A nanobody against a Hymenobacter LytR/AlgR family response regulator

The starting design was a 117-residue nanobody that sat against its target, a LytR/AlgR family response regulator transcription factor from Hymenobacter, using all three CDRs and part of its framework.

Target sequence, possibly a single domain of the protein: MRVMPADILYIEGLKDYVKVRLPSQLRPLRAPISLRSMEGKLPAGKFMRIHRSYIVGLDHVAAVGRCKCAPKPRP

Starting nanobody: QVQLQESGGGLVQPGGSLRLSCAASGFSSSFSDERWYRQAPGEEREFVAFIFDLFGIINYADSVKGRFTISRDNGKNTLYLQMNSLKPEDTAVYFCVATYDYDGYSWGQGTQVTVSS

In silico complex, binder last:
């Protein structure tokens, strides 16, 4: 199955494989490689390792000013 | 047990707006990816919107970009879909879903949205 990098929402790393999350399906794609190895295969500037176990697709990072502008009331 | 409950559907004219809600109970959904899917009669379910709030990532289907906004209120453990500029092709049952470990997921029961002139 061919996966376009822009379709990758995020990647979760487990000890001996990764889960690749896509919008088109709920079940992740699984690949028997490490998150470190996957990181080396991804297009530069399109992905960011944000945690020891997660890589996110930068195309999907929410724009500045979205949803954070409304103050919540506090009694 | 995880439960999701949608609300906010209804009948609206083209160009109108609706806001759907999905209340979660049984766990905090801020730690999972959450999505809206929709299904028209006789069609397969299709992706609408995605949020993983912990990491600040959001995605939309091309057909709804610029018209729909996904968000959540962590205090209420509730997922929202603000739908503006509605079109007849948006008519469907809308489902919220949260995905969990081991390819597990929980679906809501769905809420009907009908856009008709």
């Amino acid at each position: 199955m061919r996966v376009m990098p822009a379709d990758i929402l995020y990647i979760e790393g487990l000890k001996d494989y990764v889960k690749v999350r896509l919008p088109s399906q709920l079940r992740p794609l699984r690949a028997p490689i490490s998150l470190r190895s996957m990181e080396g295969k991804l297009p530069a500037g399109k992905f960011m390792r944000i945690h020891r176990s997660y890589i996110v697709g930068l195309d999907h990072v929410a724009a500045v000013g979205r949803c954070k502008c409304a103050p919540k009331p506090r009694p | 047990q995880v439960q999701l409950q949608e609300s906010g559907g209804g009948l609206v004219q083209p160009g109108g707006s609706l806001r759907l809600s999905c209340a979660a109970s049984g766990f905090s959904s801020s730690f999972s990816d959450e999505r809206w899917y929709r299904q028209a009669p006789g069609e397969e379910r299709e992706f609408v919107a995605f949020i993983f709030d912990l990491f600040g990532i959001i995605n939309y289907a091309d057909s709804v970009k610029g018209r729909f906004t996904i968000s959540r209120d962590n205090g209420k453990n509730t997922l929202y879909l603000q739908m503006n500029s509605l079109k007849p092709e948006d008519t469907a049952v809308y489902f919220c879903v949260a995905t969990y470990d081991y390819d597990g997921y929980s679906w809501g029961q769905g809420t009907q949205v009908t856009v008709s002139s």

Numbering is sequential along each chain and follows no antibody scheme. Every structure and binding outcome here was predicted by computer, and none was measured.

The binder's CDR2 covered a largely hydrophobic patch formed by target Leu9, Tyr10, Ile50, Tyr54 and Val56, and made backbone hydrogen bonds with target His60 and Ala62. Binder Arg35, Tyr37, Val97, Tyr105 and Trp107 surrounded Leu26 on a target loop. Binder Asp33 hydrogen-bonded to target Tyr10, and binder Asp103 formed a salt bridge with target Arg30. Each trial edited the best design so far, called the reference, and was compared with it.

Trial 1, G56L, left the binder's predicted grip on the target about the same. Gly56 in CDR2 had made a backbone hydrogen bond with target Ala62, and leucine kept it without adding a contact. A main-chain interaction can be indifferent to the side chain, as this one seemed to be. The starting design remained the reference.

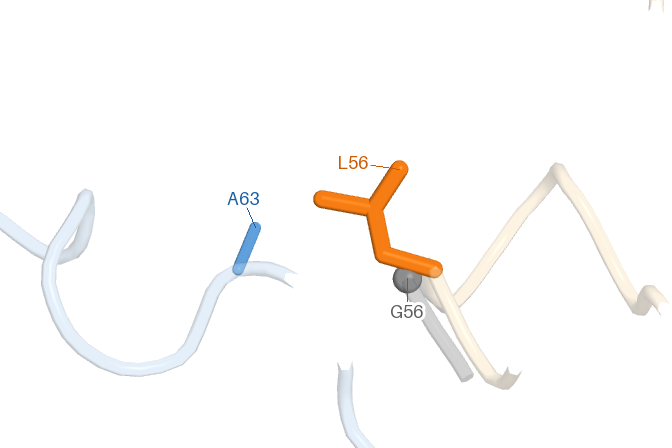
G56L is shown near target Ala63, with the old side chain in gray, the new in orange and target residues in blue. Each close-up shows one of several predicted models, with close polar atoms joined by dashes; the description keeps to bonds found in a majority of the models.

In trial 2, Y102D, predicted binding was better than the reference's, and the edit was kept. Tyr102 in CDR3 had only grazed target Lys19 and Arg30, and the aspartate held no lasting contact. However, binder Asp101 gained a backbone hydrogen bond to Lys19, and binder Tyr37 moved its hydrogen bond from target Pro23 to Ser24. The benefit was probably indirect, perhaps from extra negative charge near a basic surface.

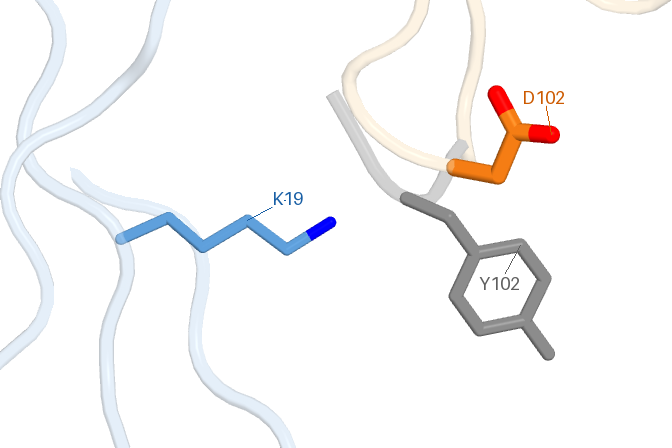
Y102D is shown with target Lys19.

Trial 3, S32D/D33A/F50Q, was predicted to be far weaker than the reference and was discarded. The complex could not be placed with confidence, so the new contacts were unknown. Binder Ser32 had brushed target Tyr10, Asp33 had hydrogen-bonded to it, and Phe50 had rested against both it and Leu9. Losing a polar partner and a hydrophobic cover together plausibly undermined this patch, though no single edit could be blamed.

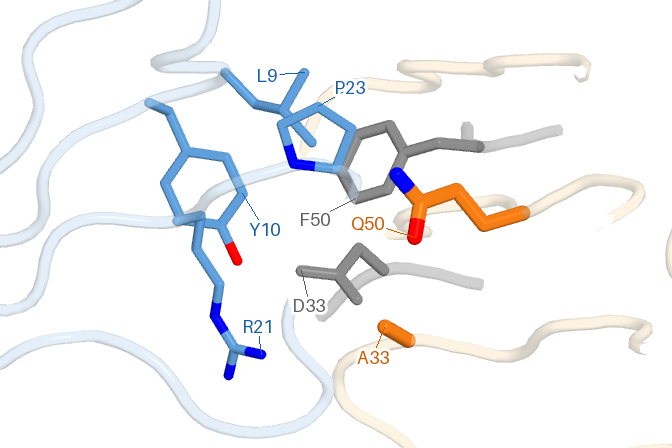
F50Q and D33A are shown with target Leu9, Tyr10, Arg21 and Pro23.

With L54E/D103M/Y105L in trial 4, the binder was expected to bind about as avidly as the reference, which stayed. In CDR3, methionine gave up the salt bridges Asp103 now made with target Lys19, Arg21 and Arg30, while Leu105 kept target Leu26 but lost Arg27. In CDR2, Glu54 gained a backbone hydrogen bond with target Lys68. Either the salt bridges were worth less than they looked, as exposed ones often are, or the other edits compensated.

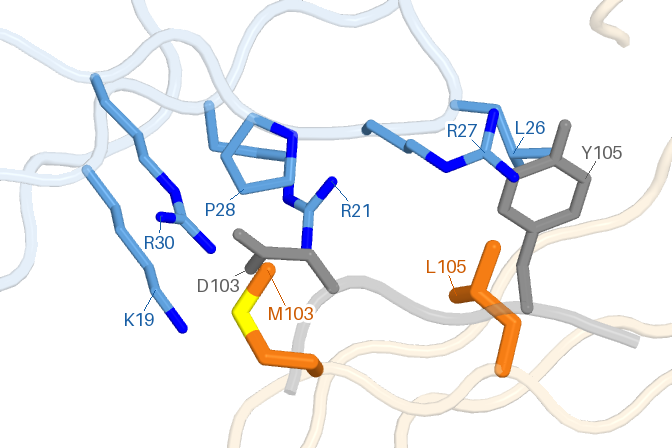
D103M and Y105L are shown with target Lys19, Arg21, Leu26, Arg27 and Arg30.

Trial 5, I57V, appeared inconsequential for predicted binding and was not kept. Ile57 in CDR2 had lain against target Tyr10, Val56 and His60, and valine held the latter two while exchanging Tyr10 for Leu9. A slightly smaller branched hydrophobe seemed to serve equally well.

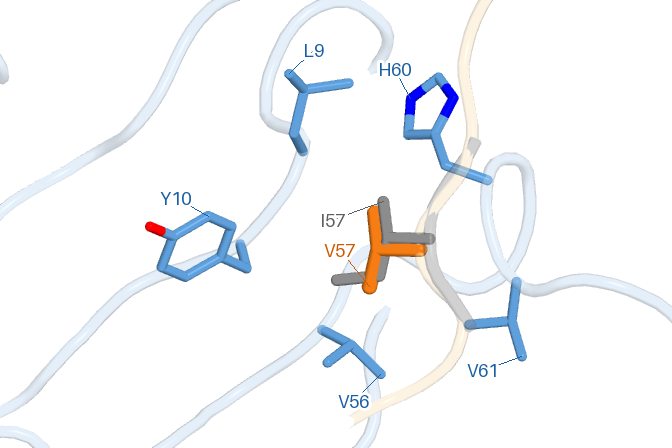
I57V is shown with target Leu9, Tyr10, Val56 and His60.

In trial 6, F50W/F55V/I58N lowered the predicted affinity, and these CDR2 edits were dropped. Binder Trp50 still covered target Leu9 and Tyr10 and also reached His60, while Val55 retained target Ile50 and Tyr54. Binder Asn58 made its backbone hydrogen bond with target Ala62 instead of His60, and binder Gly56 lost its own bond to Ala62. That rearrangement may have been costly, but the trial did not separate the edits.

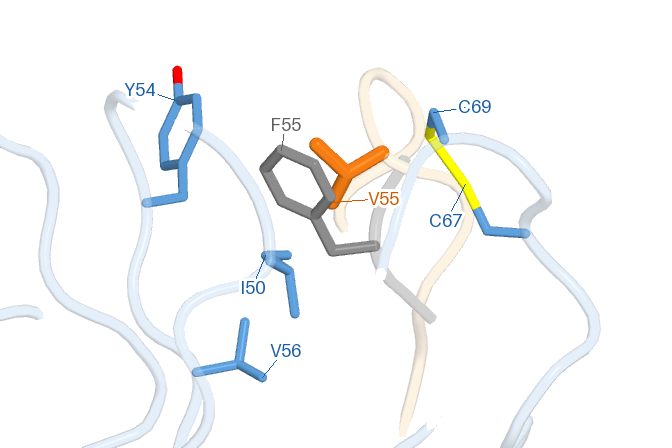
F55V is shown with target Ile50, Tyr54 and Val56.

Trial 7, D33I, made the modelled binder less sticky and was set aside. Asp33 in CDR1 had hydrogen-bonded to target Tyr10, whereas isoleucine found no stable partner, and binder Asp101 also lost its bond to target Lys19. Although Tyr10 is aromatic, this position apparently needed to supply a polar partner for it.

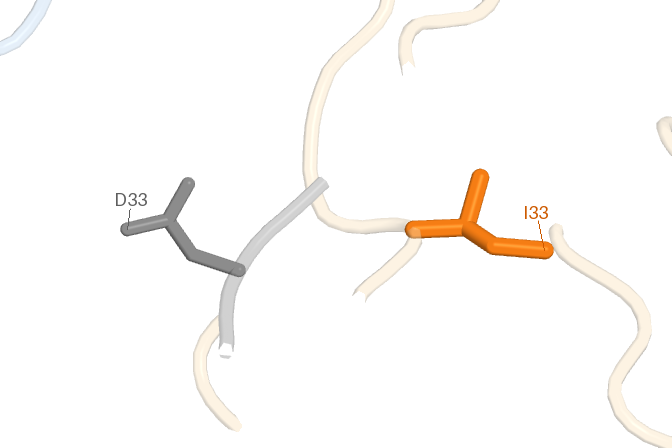
D33I is shown with the old binder laid onto the new pose and no target residue close enough to draw.

After F50L/G56R/Y105E in trial 8, computed binding was worse, and the reference stood. Binder Leu50 reached target Leu9 but no longer Tyr10, and Arg56 preserved the backbone bond with target Ala62. Binder Glu105 stayed against target Leu26 and formed a salt bridge with Arg27. Poorer coverage of Tyr10 was one possible cause, and the new ion pair was not enough to rescue the combination.

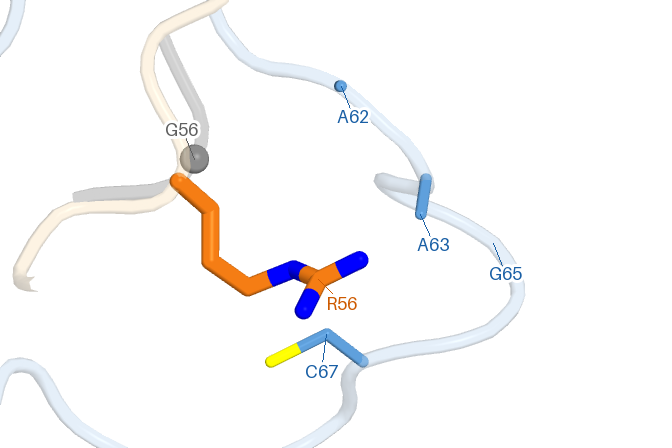
G56R is shown with target Ala62, Ala63, Gly65 and Cys67.

Trial 9 set F50W alone against the reference, and the prediction was weaker, so phenylalanine stayed. Tryptophan touched the same target residues, Leu9 and Tyr10, but binder Gly56 again lost its bond to target Ala62 and binder Phe47 left target Ser24. The larger ring may have fitted less comfortably, though the contacts did not establish this. This edit could account for the decline in trial 6.

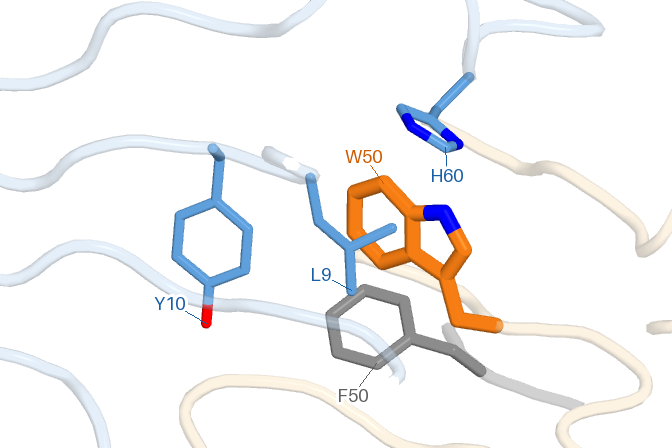
F50W is shown with target Leu9, Tyr10 and His60.

With V97A in trial 10, the binder was expected to hold on as avidly as the reference, which was retained. Alanine at the base of CDR3 still touched target Leu26, suggesting that valine's extra bulk was dispensable. Binder Gly56 and Phe47 lost the same contacts as in trial 9, while binder Ile58 picked up the backbone bond to target Ala62. Those losses therefore did not always carry a penalty.

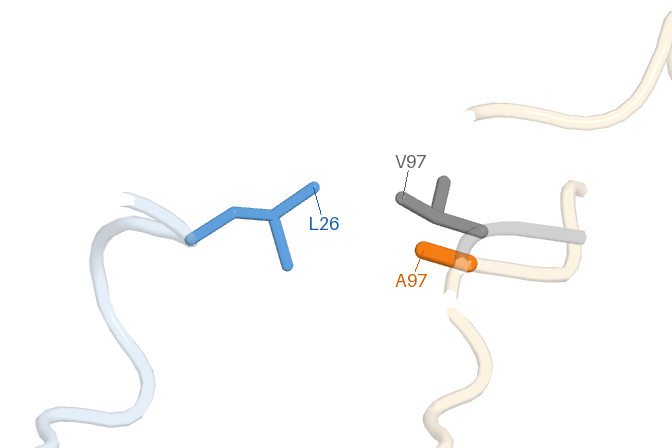
V97A is shown with target Leu26.

Trial 11, L54I, appeared neutral for predicted binding and was not adopted. Leu54 in CDR2 had only skimmed target Lys68, and isoleucine made no persistent contact. Small gains and losses elsewhere had no net effect, consistent with a position at the rim of the interface.

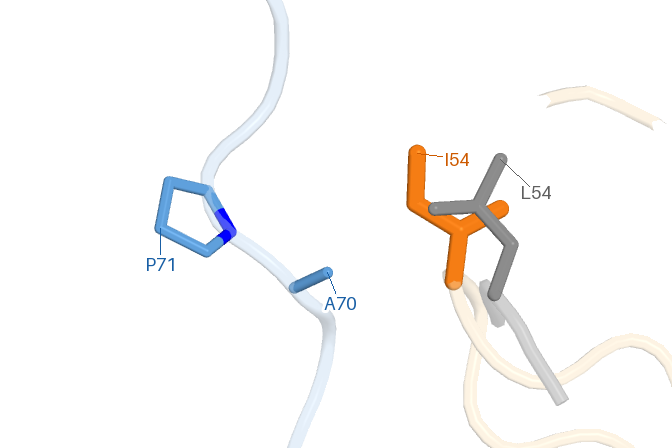
L54I is shown with target Ala70 and Pro71.

In trial 12, F55L raised the predicted affinity and joined Y102D in the reference. Phe55 in CDR2 had leaned on target Ile50 and Tyr54. Leucine kept Tyr54, released Ile50 and reached target Tyr10 and Val56. The smaller, more flexible side chain probably settled closer to the middle of the hydrophobic patch than the ring could.

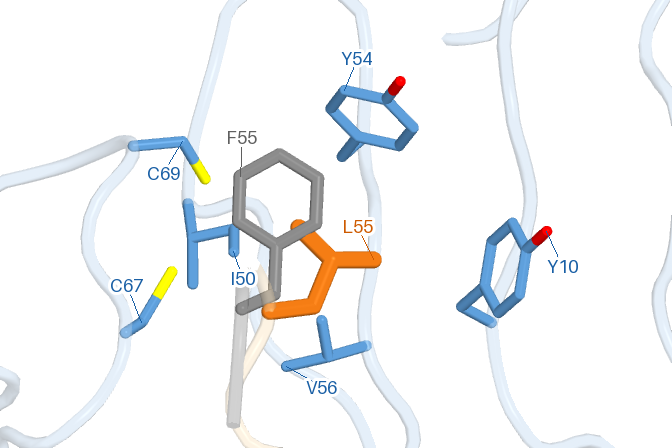
F55L is shown with target Tyr10, Ile50, Tyr54 and Val56.

Trial 13, D53S, made the binder less sticky in the prediction and was discarded. In the new reference, Asp53 in CDR2 formed a salt bridge with target Lys68, and serine offered no replacement. Binder Asp33 also lost a salt bridge it had acquired with target Arg21. Removing an acid beside a basic stretch of the target was the likely cost.

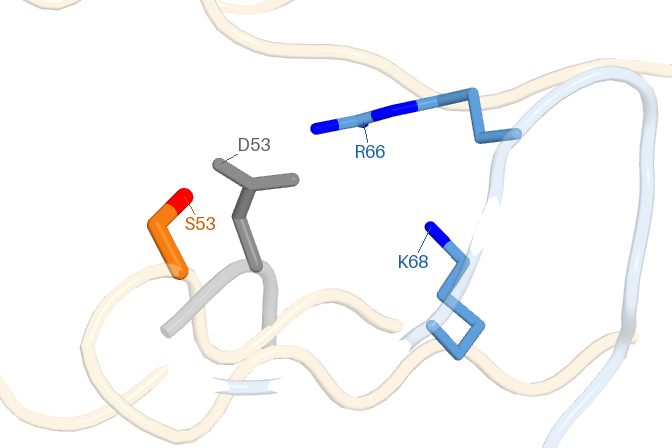
D53S is shown with target Arg66 and Lys68.

With D33M in trial 14, predicted binding fell below the reference's, and the aspartate stayed. Methionine made no sustained contact, forfeiting both the hydrogen bond to target Tyr10 and the salt bridge with Arg21. Branched and flexible hydrophobes had now both fared worse here, which pointed to the missing carboxylate more than to shape.

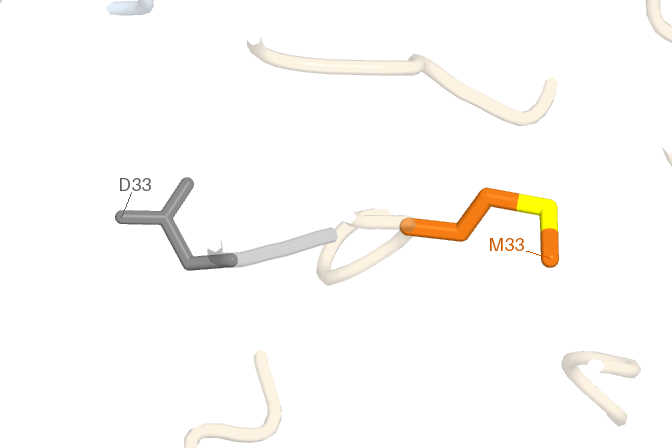
D33M is shown with the old binder laid onto the new pose and no target residue near enough to draw.

Trial 15, S32Y/L55Y/T99Q, came out far weaker than the reference in the prediction and was dropped. The binder shifted on the target. Its Tyr55 lay against target Ile50, His51 and Tyr54, abandoning Tyr10 and Val56, while its Tyr32 and Gln99 made little or no contact. Binder Asp33 lost the salt bridge with target Arg21. The return of a ring at position 55 may have contributed, but all three edits added bulk.

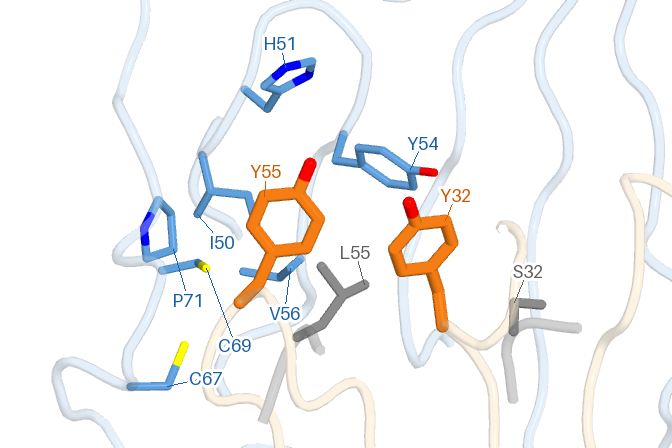
L55Y and S32Y are shown with target Ile50, His51, Tyr54 and Val56.

With F52N/L54R/I58T in trial 16, the binder was expected to bind more avidly, and it became the reference. In CDR2, Asn52 still touched target Tyr10, and Thr58 kept the backbone bond with target His60 while losing contact with Ala62. Binder Leu54 had by now engaged target Lys68 and Cys69, whereas arginine merely brushed Pro71 and Lys72. Binder Asp33 added packing against Tyr10, but binder Phe50 lost that contact and Leu55 lost target Val56. These contacts did not explain the gain, which belonged to the set as a whole.

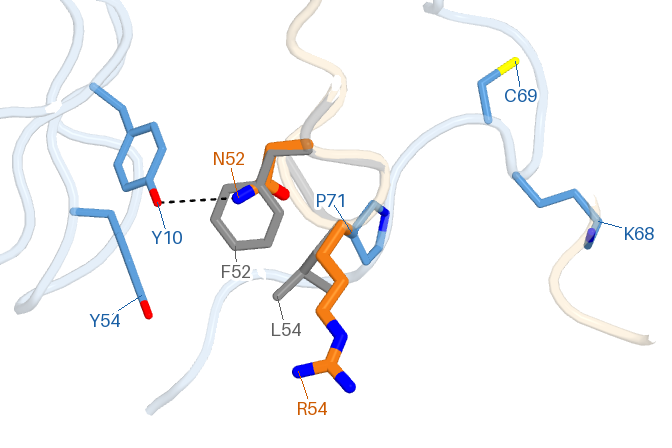
L54R and F52N are shown with target Tyr10, Tyr54, Lys68, Cys69 and Pro71.

Trial 17, R35K/D53V/D103F, appeared severely detrimental to predicted binding and was not kept. Arg35 in CDR1 had hydrogen-bonded to the backbone of target Leu22, Pro23 and Gln25. Lysine, lacking the broad guanidinium group, kept only Gln25 and put its positive charge near target Arg21. Binder Phe103 lost the salt bridges with target Lys19, Arg21 and Arg30, while position 53 had no stable contact before or after. Since trial 4 had tolerated losing Asp103, R35K was the leading suspect, though it was never isolated.

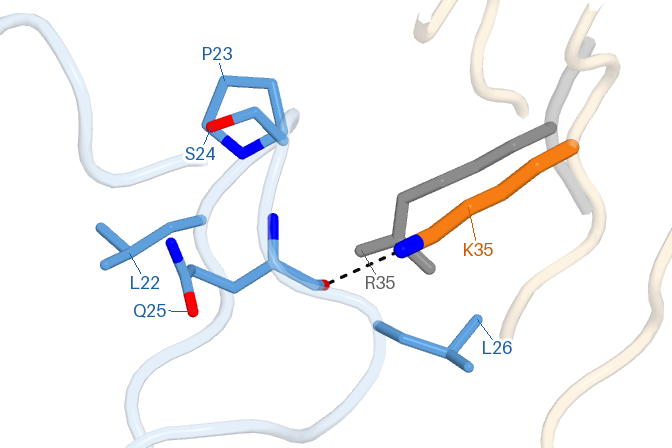
R35K is shown with target Leu22, Pro23, Ser24, Gln25 and Leu26.

In trial 18, I57Q decreased the predicted affinity, and isoleucine stayed. Glutamine gained hydrogen bonds to the backbone of target Leu9 and Gly57 and touched Val61, but lost target Val56. Given that valine had been tolerated, the new bonds probably failed to repay the cost of burying an amide in a hydrophobic site.

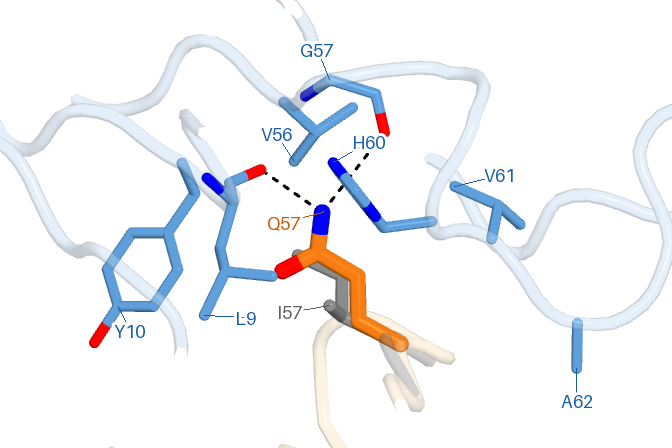
I57Q is shown with target Leu9, Tyr10, Val56, Gly57, His60 and Val61.

The best design was that of trial 16, carrying F52N/L54R/F55L/I58T/Y102D. It had a confidently modelled interface and was predicted to bind far better than the start.

Final nanobody: QVQLQESGGGLVQPGGSLRLSCAASGFSSSFSDERWYRQAPGEEREFVAFINDRLGITNYADSVKGRFTISRDNGKNTLYLQMNSLKPEDTAVYFCVATYDDDGYSWGQGTQVTVSS

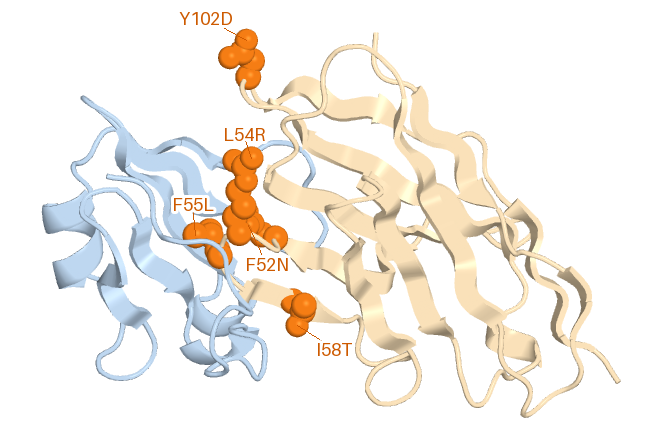
The whole final complex is shown with the target in pale blue, the binder in pale orange and side chains that differ from the start as orange spheres.

Against the target's Leu9, Tyr10, Tyr54 and Val56 patch, the predictions favored moderately sized hydrophobes on the binder: leucine at 55, isoleucine or valine at 57, and phenylalanine over tryptophan at 50. They favored aspartate at binder position 33 to meet target Tyr10 and Arg21 and, less certainly, arginine at 35 to hold the backbone of the loop bearing target Leu26. Binder positions 56 and 58 worked mainly through backbone bonds, and 54 and 97 allowed some variation.

Acids generally suited this basic target, with aspartate preferred at binder positions 102 and 53, although the combination that removed Asp103 in trial 4 carried no predicted cost. The changes to avoid were hydrophobes at 33, extra bulk at 50, glutamine at 57 and probably an aromatic ring at 55.